Target, a SpoIIAA-like protein from Maricaulis: MEFEFEPENRLCIYRISGQVTTDLLMATFARARAHEGWSDHYDFMTILTRASLSAMPGPAMTELQTRMAKADPVKSGPRRRAAIVCNDELSHAMLAFWEATAGQRLTTEERVFETERDARAWLAEAP

Starting binder, a 64-residue minibinder: MSKKYKKNLRLAERMAKIYKDTPDDLRIAVIAMMDKYGLKDEKERSLIKKEVEKLLEEYEKEKQ

In silico complex, binder last:
Amino acid sequence: MEFEFEPENRLCIYRISGQVTTDLLMATFARARAHEGWSDHYDFMTILTRASLSAMPGPAMTELQTRMAKADPVKSGPRRRAAIVCNDELSHAMLAFWEATAGQRLTTEERVFETERDARAWLAEAP
Amino acid sequence: MSKKYKKNLRLAERMAKIYKDTPDDLRIAVIAMMDKYGLKDEKERSLIKKEVEKLLEEYEKEKQ
Repeated sequence: MEFEFEPENRLCIYRISGQVTTDLLMATFARARAHEGWSDHYDFMTILTRASLSAMPGPAMTELQTRMAKADPVKSGPRRRAAIVCNDELSHAMLAFWEATAGQRLTTEERVFETERDARAWLAEAP
Repeated sequence: MSKKYKKNLRLAERMAKIYKDTPDDLRIAVIAMMDKYGLKDEKERSLIKKEVEKLLEEYEKEKQ
């Protein structure tokens, strides 16, 4: 799993492949936050390419949401957006659960897209 | 049956294998999926929900 920053777009990008687990995601998020390029003002785009969510049923997703909320406490400023890009049909269907439940635990606005183009268009919209 | 119905049914069956131990979360996920993929026909939605319940019963019997 990798991350990169696009300062011109105020964006932190995660690229995820292979089997996804809560611990691996949390470790990746922690490395990005510790990086010199990090800004608390960045929105997020997570791109799934050949990723498996078979280890992420509902309880694992809600555990992840809980751990993410604890690791990134409420901050002042505009609400940040988190786009998830996934064109695999099964993963997209499973992420409908994430989209339906994330608002209970996370302060970010979470949306799932089939394409990076649509995700970027949404992230570029005025708040 | 529509193409949307067949797609949502195949995905529901695959999700049921992953969610077999957490049936309430599966029910939430299936409803969210049908909304996301635009399956609006109430008869088709009801058939998918019934098939999900049937699969959950079958998985429960396999544990015994």

The site on the target combines a loop and the start of a helix (L53 to M61) with a largely nonpolar helical face (E89 to A100). The binder meets it with two helices and the loop between them. All structures and binding effects here are computed, not measured. Each mutant is built on the best design so far and compared with it.

I'm tempted to drop R14Q from the panel. Would that mean missing a better predicted binder?

Result: Yes, it is predicted to bind better, and the swap is kept. In the binder's first helix, arginine and glutamine both lie against target L90. A neutral side chain may suit that leucine better, though the unchanged contact cannot establish this.

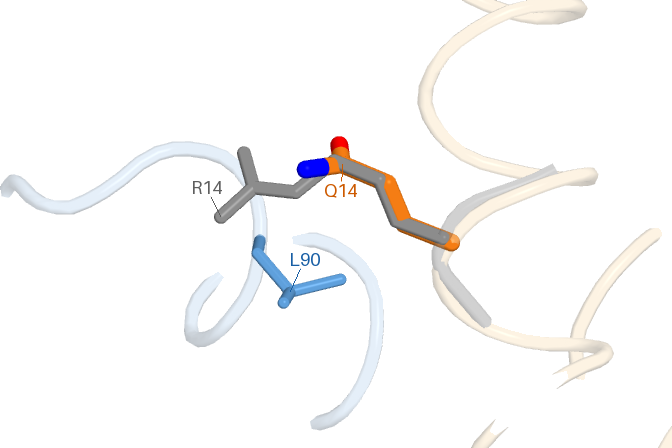
R14Q beside target L90, with the old side chain gray, the new one orange and target residues blue. The close-ups each come from a single predicted structure, whose polar contacts are dashed; the text goes by what most predictions agree on, which may be fewer bonds.

Would the T22L/K36W mutant bind less well than the best design so far?

Result: Yes, it is predicted to do far worse, and cannot be placed reliably on the target. Binder T22, in the loop, touched target P59. Binder K36, in the second helix, met target H92, formed a salt bridge with E99 and hydrogen-bonded to the V112 backbone. Tryptophan removes the charge and adds bulk, but either swap could be responsible.

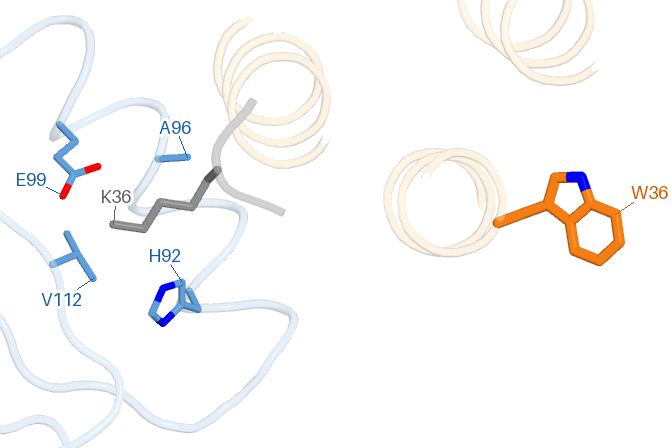
K36W laid onto the earlier design's pose, with target H92, A96, E99 and V112.

After L11Y/M15Y, does the binder hold the target more or less avidly?

Result: Far less avidly, the prediction suggests, and no dependable pose emerges. In the first helix, binder L11 rested on target E89, L90 and A93, and binder M15 on A93 and M94. Two bulky rings may not fit this close-set surface.

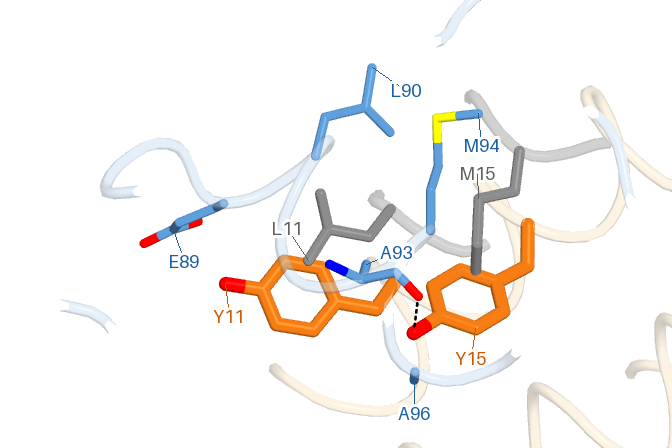
L11Y/M15Y with target E89, L90, A93, M94 and A96.

I need a binder at least as good as the best design so far. Does Y19R/A32V clear that bar?

Result: No, its predicted binding falls far short. Like the tyrosine, binder R19 touches target P57 and G58, and it adds M61, F97 and a hydrogen bond to the M56 backbone. Binder residue 32 shifts from target A96 to A100, while binder K7, L11 and D25 lose some contact. Placing a charge among nonpolar groups may cost more than the new contacts repay, though the swaps are not separated here.

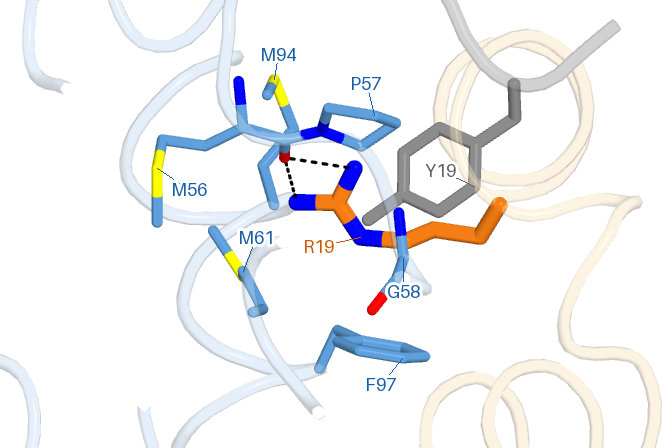
Y19R with target M56, P57, G58, M61, M94 and F97.

Would leaving E13K/A32I out of the panel mean missing a better binder?

Result: Yes, it is predicted to bind far better, and both swaps are kept. In the second helix, alanine reached only target A96, whereas isoleucine spans A96, F97 and A100. Elsewhere, binder Y19 gains a hydrogen bond to the target G58 backbone, and binder M15 loses its contacts. Fuller coverage of a nonpolar patch plausibly explains the gain. Binder residue 13 has no lasting target contact in either form, but its charge reversal could also contribute.

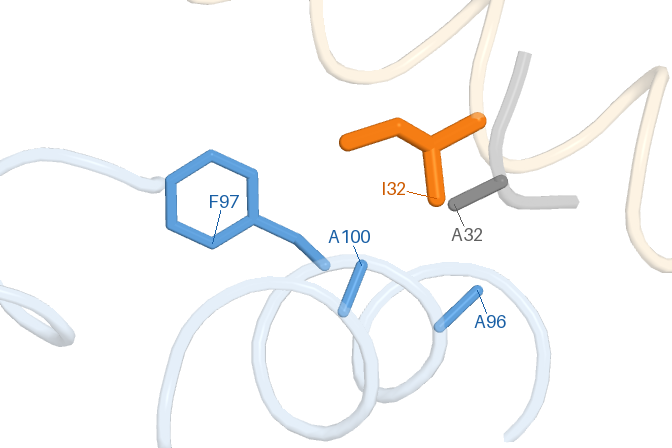
A32I with target A96, F97 and A100.

Would I31T bind less well than the best design so far?

Result: No, it is expected to bind about as well, and is not kept. Neither side chain at this second-helix position stays in touch with the target, which probably explains the tolerance.

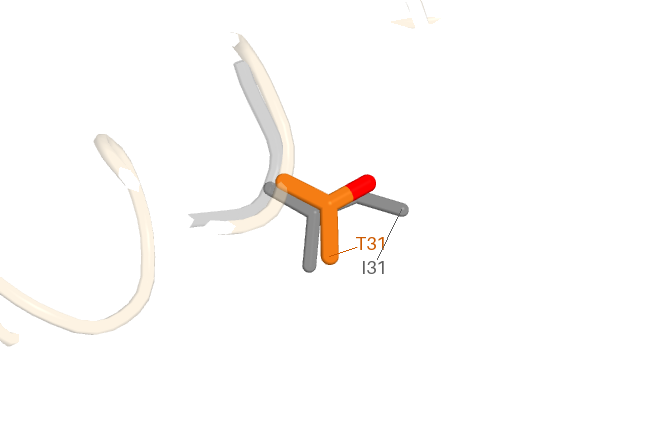
I31T, with no target residue close enough to be drawn.

Does Y19F/T22S make binding more or less avid?

Result: More avid, by prediction, and both swaps are kept. Binder F19 still lies against target P57 and G58, without the tyrosine's hydrogen bond, and binder S22 still touches P59. Binder M15 regains target A93 and M94. Trimming a hydroxyl and a methyl may let the binder settle more closely, though neither swap can be credited alone.

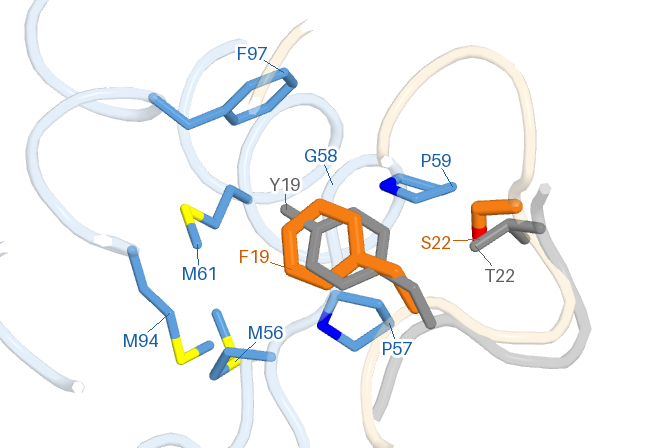
Y19F/T22S with target residues including P57, G58 and P59.

Is Q14I/I18P at least as good as the best design so far?

Result: No, its modelled binding falls far short. Binder residue 14 still touches target L90. Binder I18 bridged target S54, P57 and M94, but proline reaches only M94. Proline also lacks the backbone NH that a helix uses for hydrogen bonding, making it the likelier culprit.

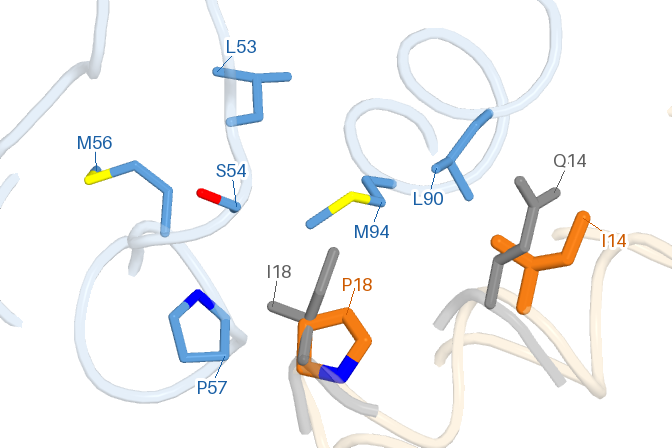
Q14I/I18P with target residues including S54, P57, L90 and M94.

If I drop I32V from the panel, do I miss a better binder?

Result: No, predicted binding is about the same, and isoleucine stays. Valine keeps target A96 and trades F97 for A100, so either branched side chain seems adequate. This points to Y19R as the main problem in Y19R/A32V.

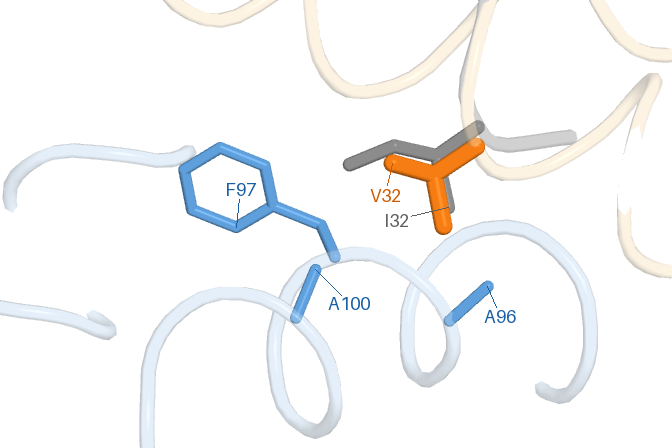
I32V with target A96, F97 and A100.

Would F19M/Y37F bind less well than the best design so far?

Result: Yes, it is predicted to bind less well. Binder M19 keeps target P57 but loses G58, perhaps because a flexible chain covers this stretch less fully than a flat ring. In the second helix, F37 gives up the tyrosine's hydrogen bond to the target E89 backbone, keeps A93 and adds H92. Either loss could matter.

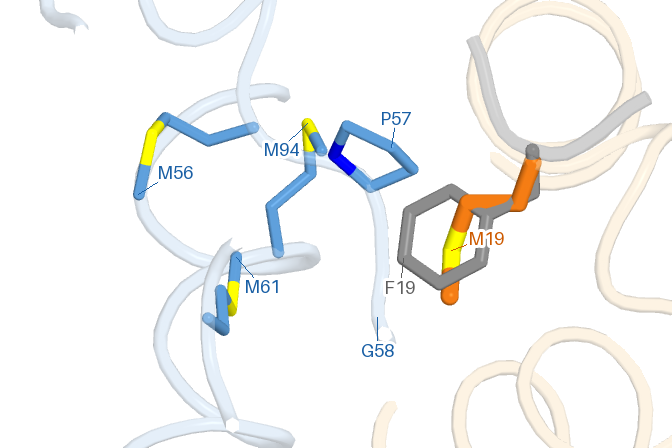
F19M with target M56, P57, G58, M61 and M94.

After A29I, does the binder hold the target more or less avidly?

Result: Far less avidly, according to the prediction. Binder A29, in the second helix, touched only target F97. Isoleucine also reaches A93 and M94, but binder I32 loses F97. The added bulk probably wedges into a tight space and disturbs its neighbours.

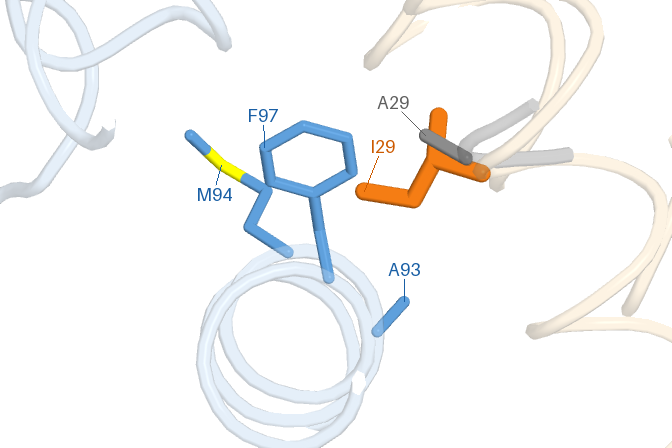
A29I with target A93, M94 and F97.

I need to match or beat the best design so far. Does R10S/Y37F do that?

Result: Yes, it roughly matches it in predicted binding, but is not kept. Binder R10, in the first helix, formed a salt bridge with target E89, whereas serine makes no lasting contact. Binder F37 again loses the hydrogen bond to E89 and touches H92 and A93. Neither polar link looks essential, which suggests that F19M caused the decline in F19M/Y37F.

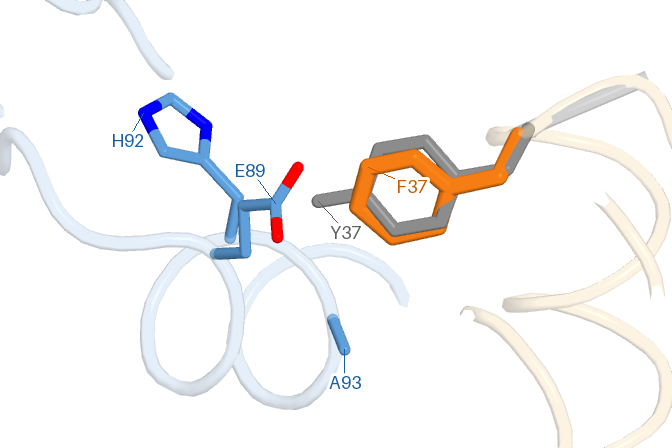
Y37F with target E89, H92 and A93.

I'm tempted to skip L11F/A29L. Would I miss a better binder?

Result: No, predicted binding drops sharply, and the model finds no trustworthy placement. Binder L11 lay against target E89 and L90, and binder A29 against F97. Both swaps add bulk. The A29I result makes crowding at 29 plausible, without clearing L11F.

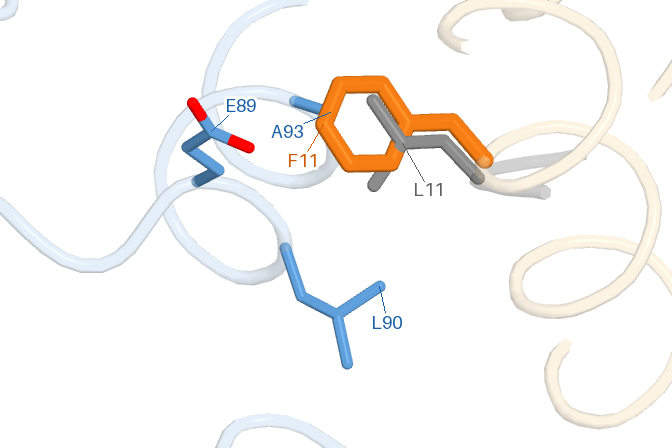
L11F with target E89, L90 and A93.

Would M33K bind less well than the best design so far?

Result: Yes, it is predicted to bind far less well. Methionine and lysine both touch target A93 from the second helix, so the contacts do not explain the drop. A likely reason is that lysine brings a charge into a sheltered, nonpolar spot.

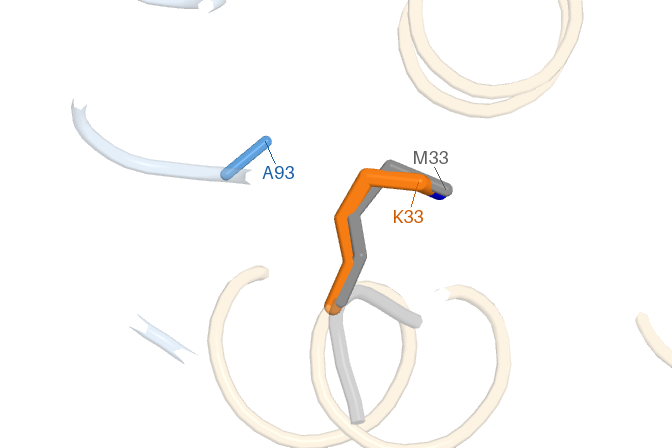
M33K with target A93.

Does A29M leave binding more or less avid?

Result: Far less avid, the computation indicates. Methionine keeps target F97 and adds M94, while binder I18 loses target P57. Even a flexible, unbranched chain seems too large here, in keeping with the isoleucine and leucine mutants.

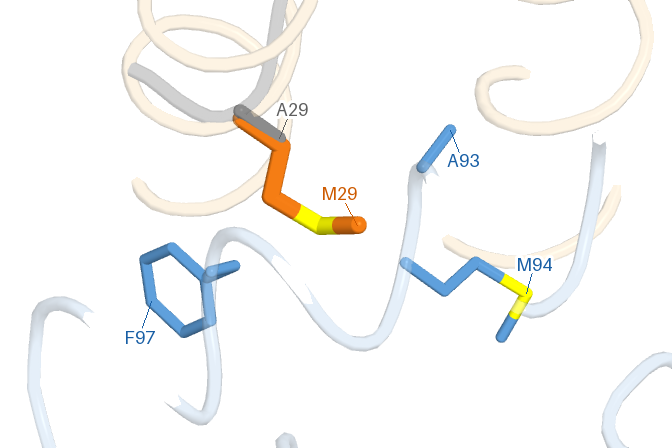
A29M with target A93, M94 and F97.

Does K36R clear the bar set by the best design so far?

Result: Yes, its predicted binding is about equal, and lysine stays. By now binder K36 only grazes target H92 and A96. Arginine hydrogen-bonds to H92, rests on A96 and forms a salt bridge with E99. These links bring no clear gain, perhaps because water competes for them at the edge of the site.

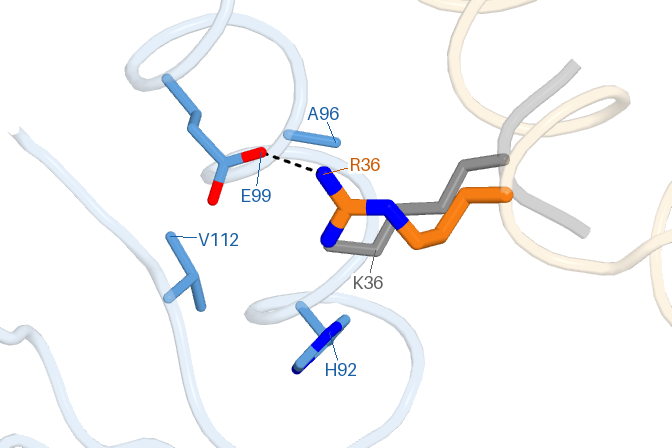
K36R with target H92, A96, E99 and V112.

The best design overall carries E13K/R14Q/Y19F/T22S/A32I. It is predicted to bind far better than the starting binder, and its interface is modelled with confidence.

Final binder: MSKKYKKNLRLAKQMAKIFKDSPDDLRIAVIIMMDKYGLKDEKERSLIKKEVEKLLEEYEKEKQ

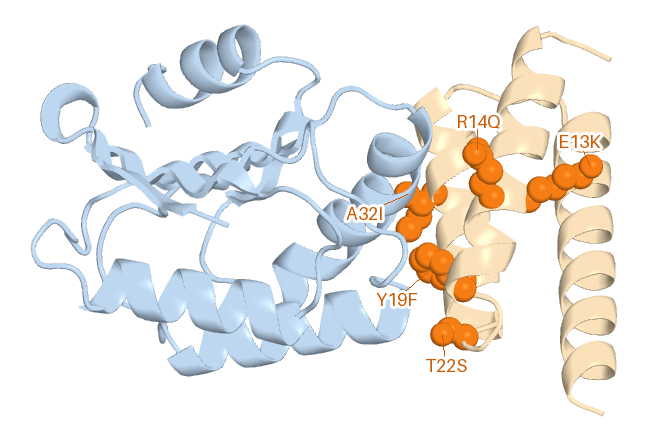
The final complex, with the target pale blue, the binder pale orange and side chains that differ from the start as orange spheres.

The predictions favor a close, nonpolar fit over target L90, A93, M94, A96 and F97. On the binder, that means a branched residue such as isoleucine or valine at 32, a small alanine at 29, and methionine rather than lysine at 33. Leucine at 11 and methionine at 15 are the safer choices, since mutants with aromatic rings there fare badly, although those swaps never appear alone. Beside target L90, glutamine at 14 is preferred to arginine.

Along target S54 to P59, the favored arrangement is isoleucine at binder position 18, an aromatic ring at 19 and a small residue at 22, with F19 and S22 the best pairing tried. The polar links from binder positions 10, 36 and 37 appear to matter less, and position 31 tolerates threonine. The predictions argue against bulk at 29, positive charge at 33 and probably at 19, and proline within the first helix, even where a swap adds contacts.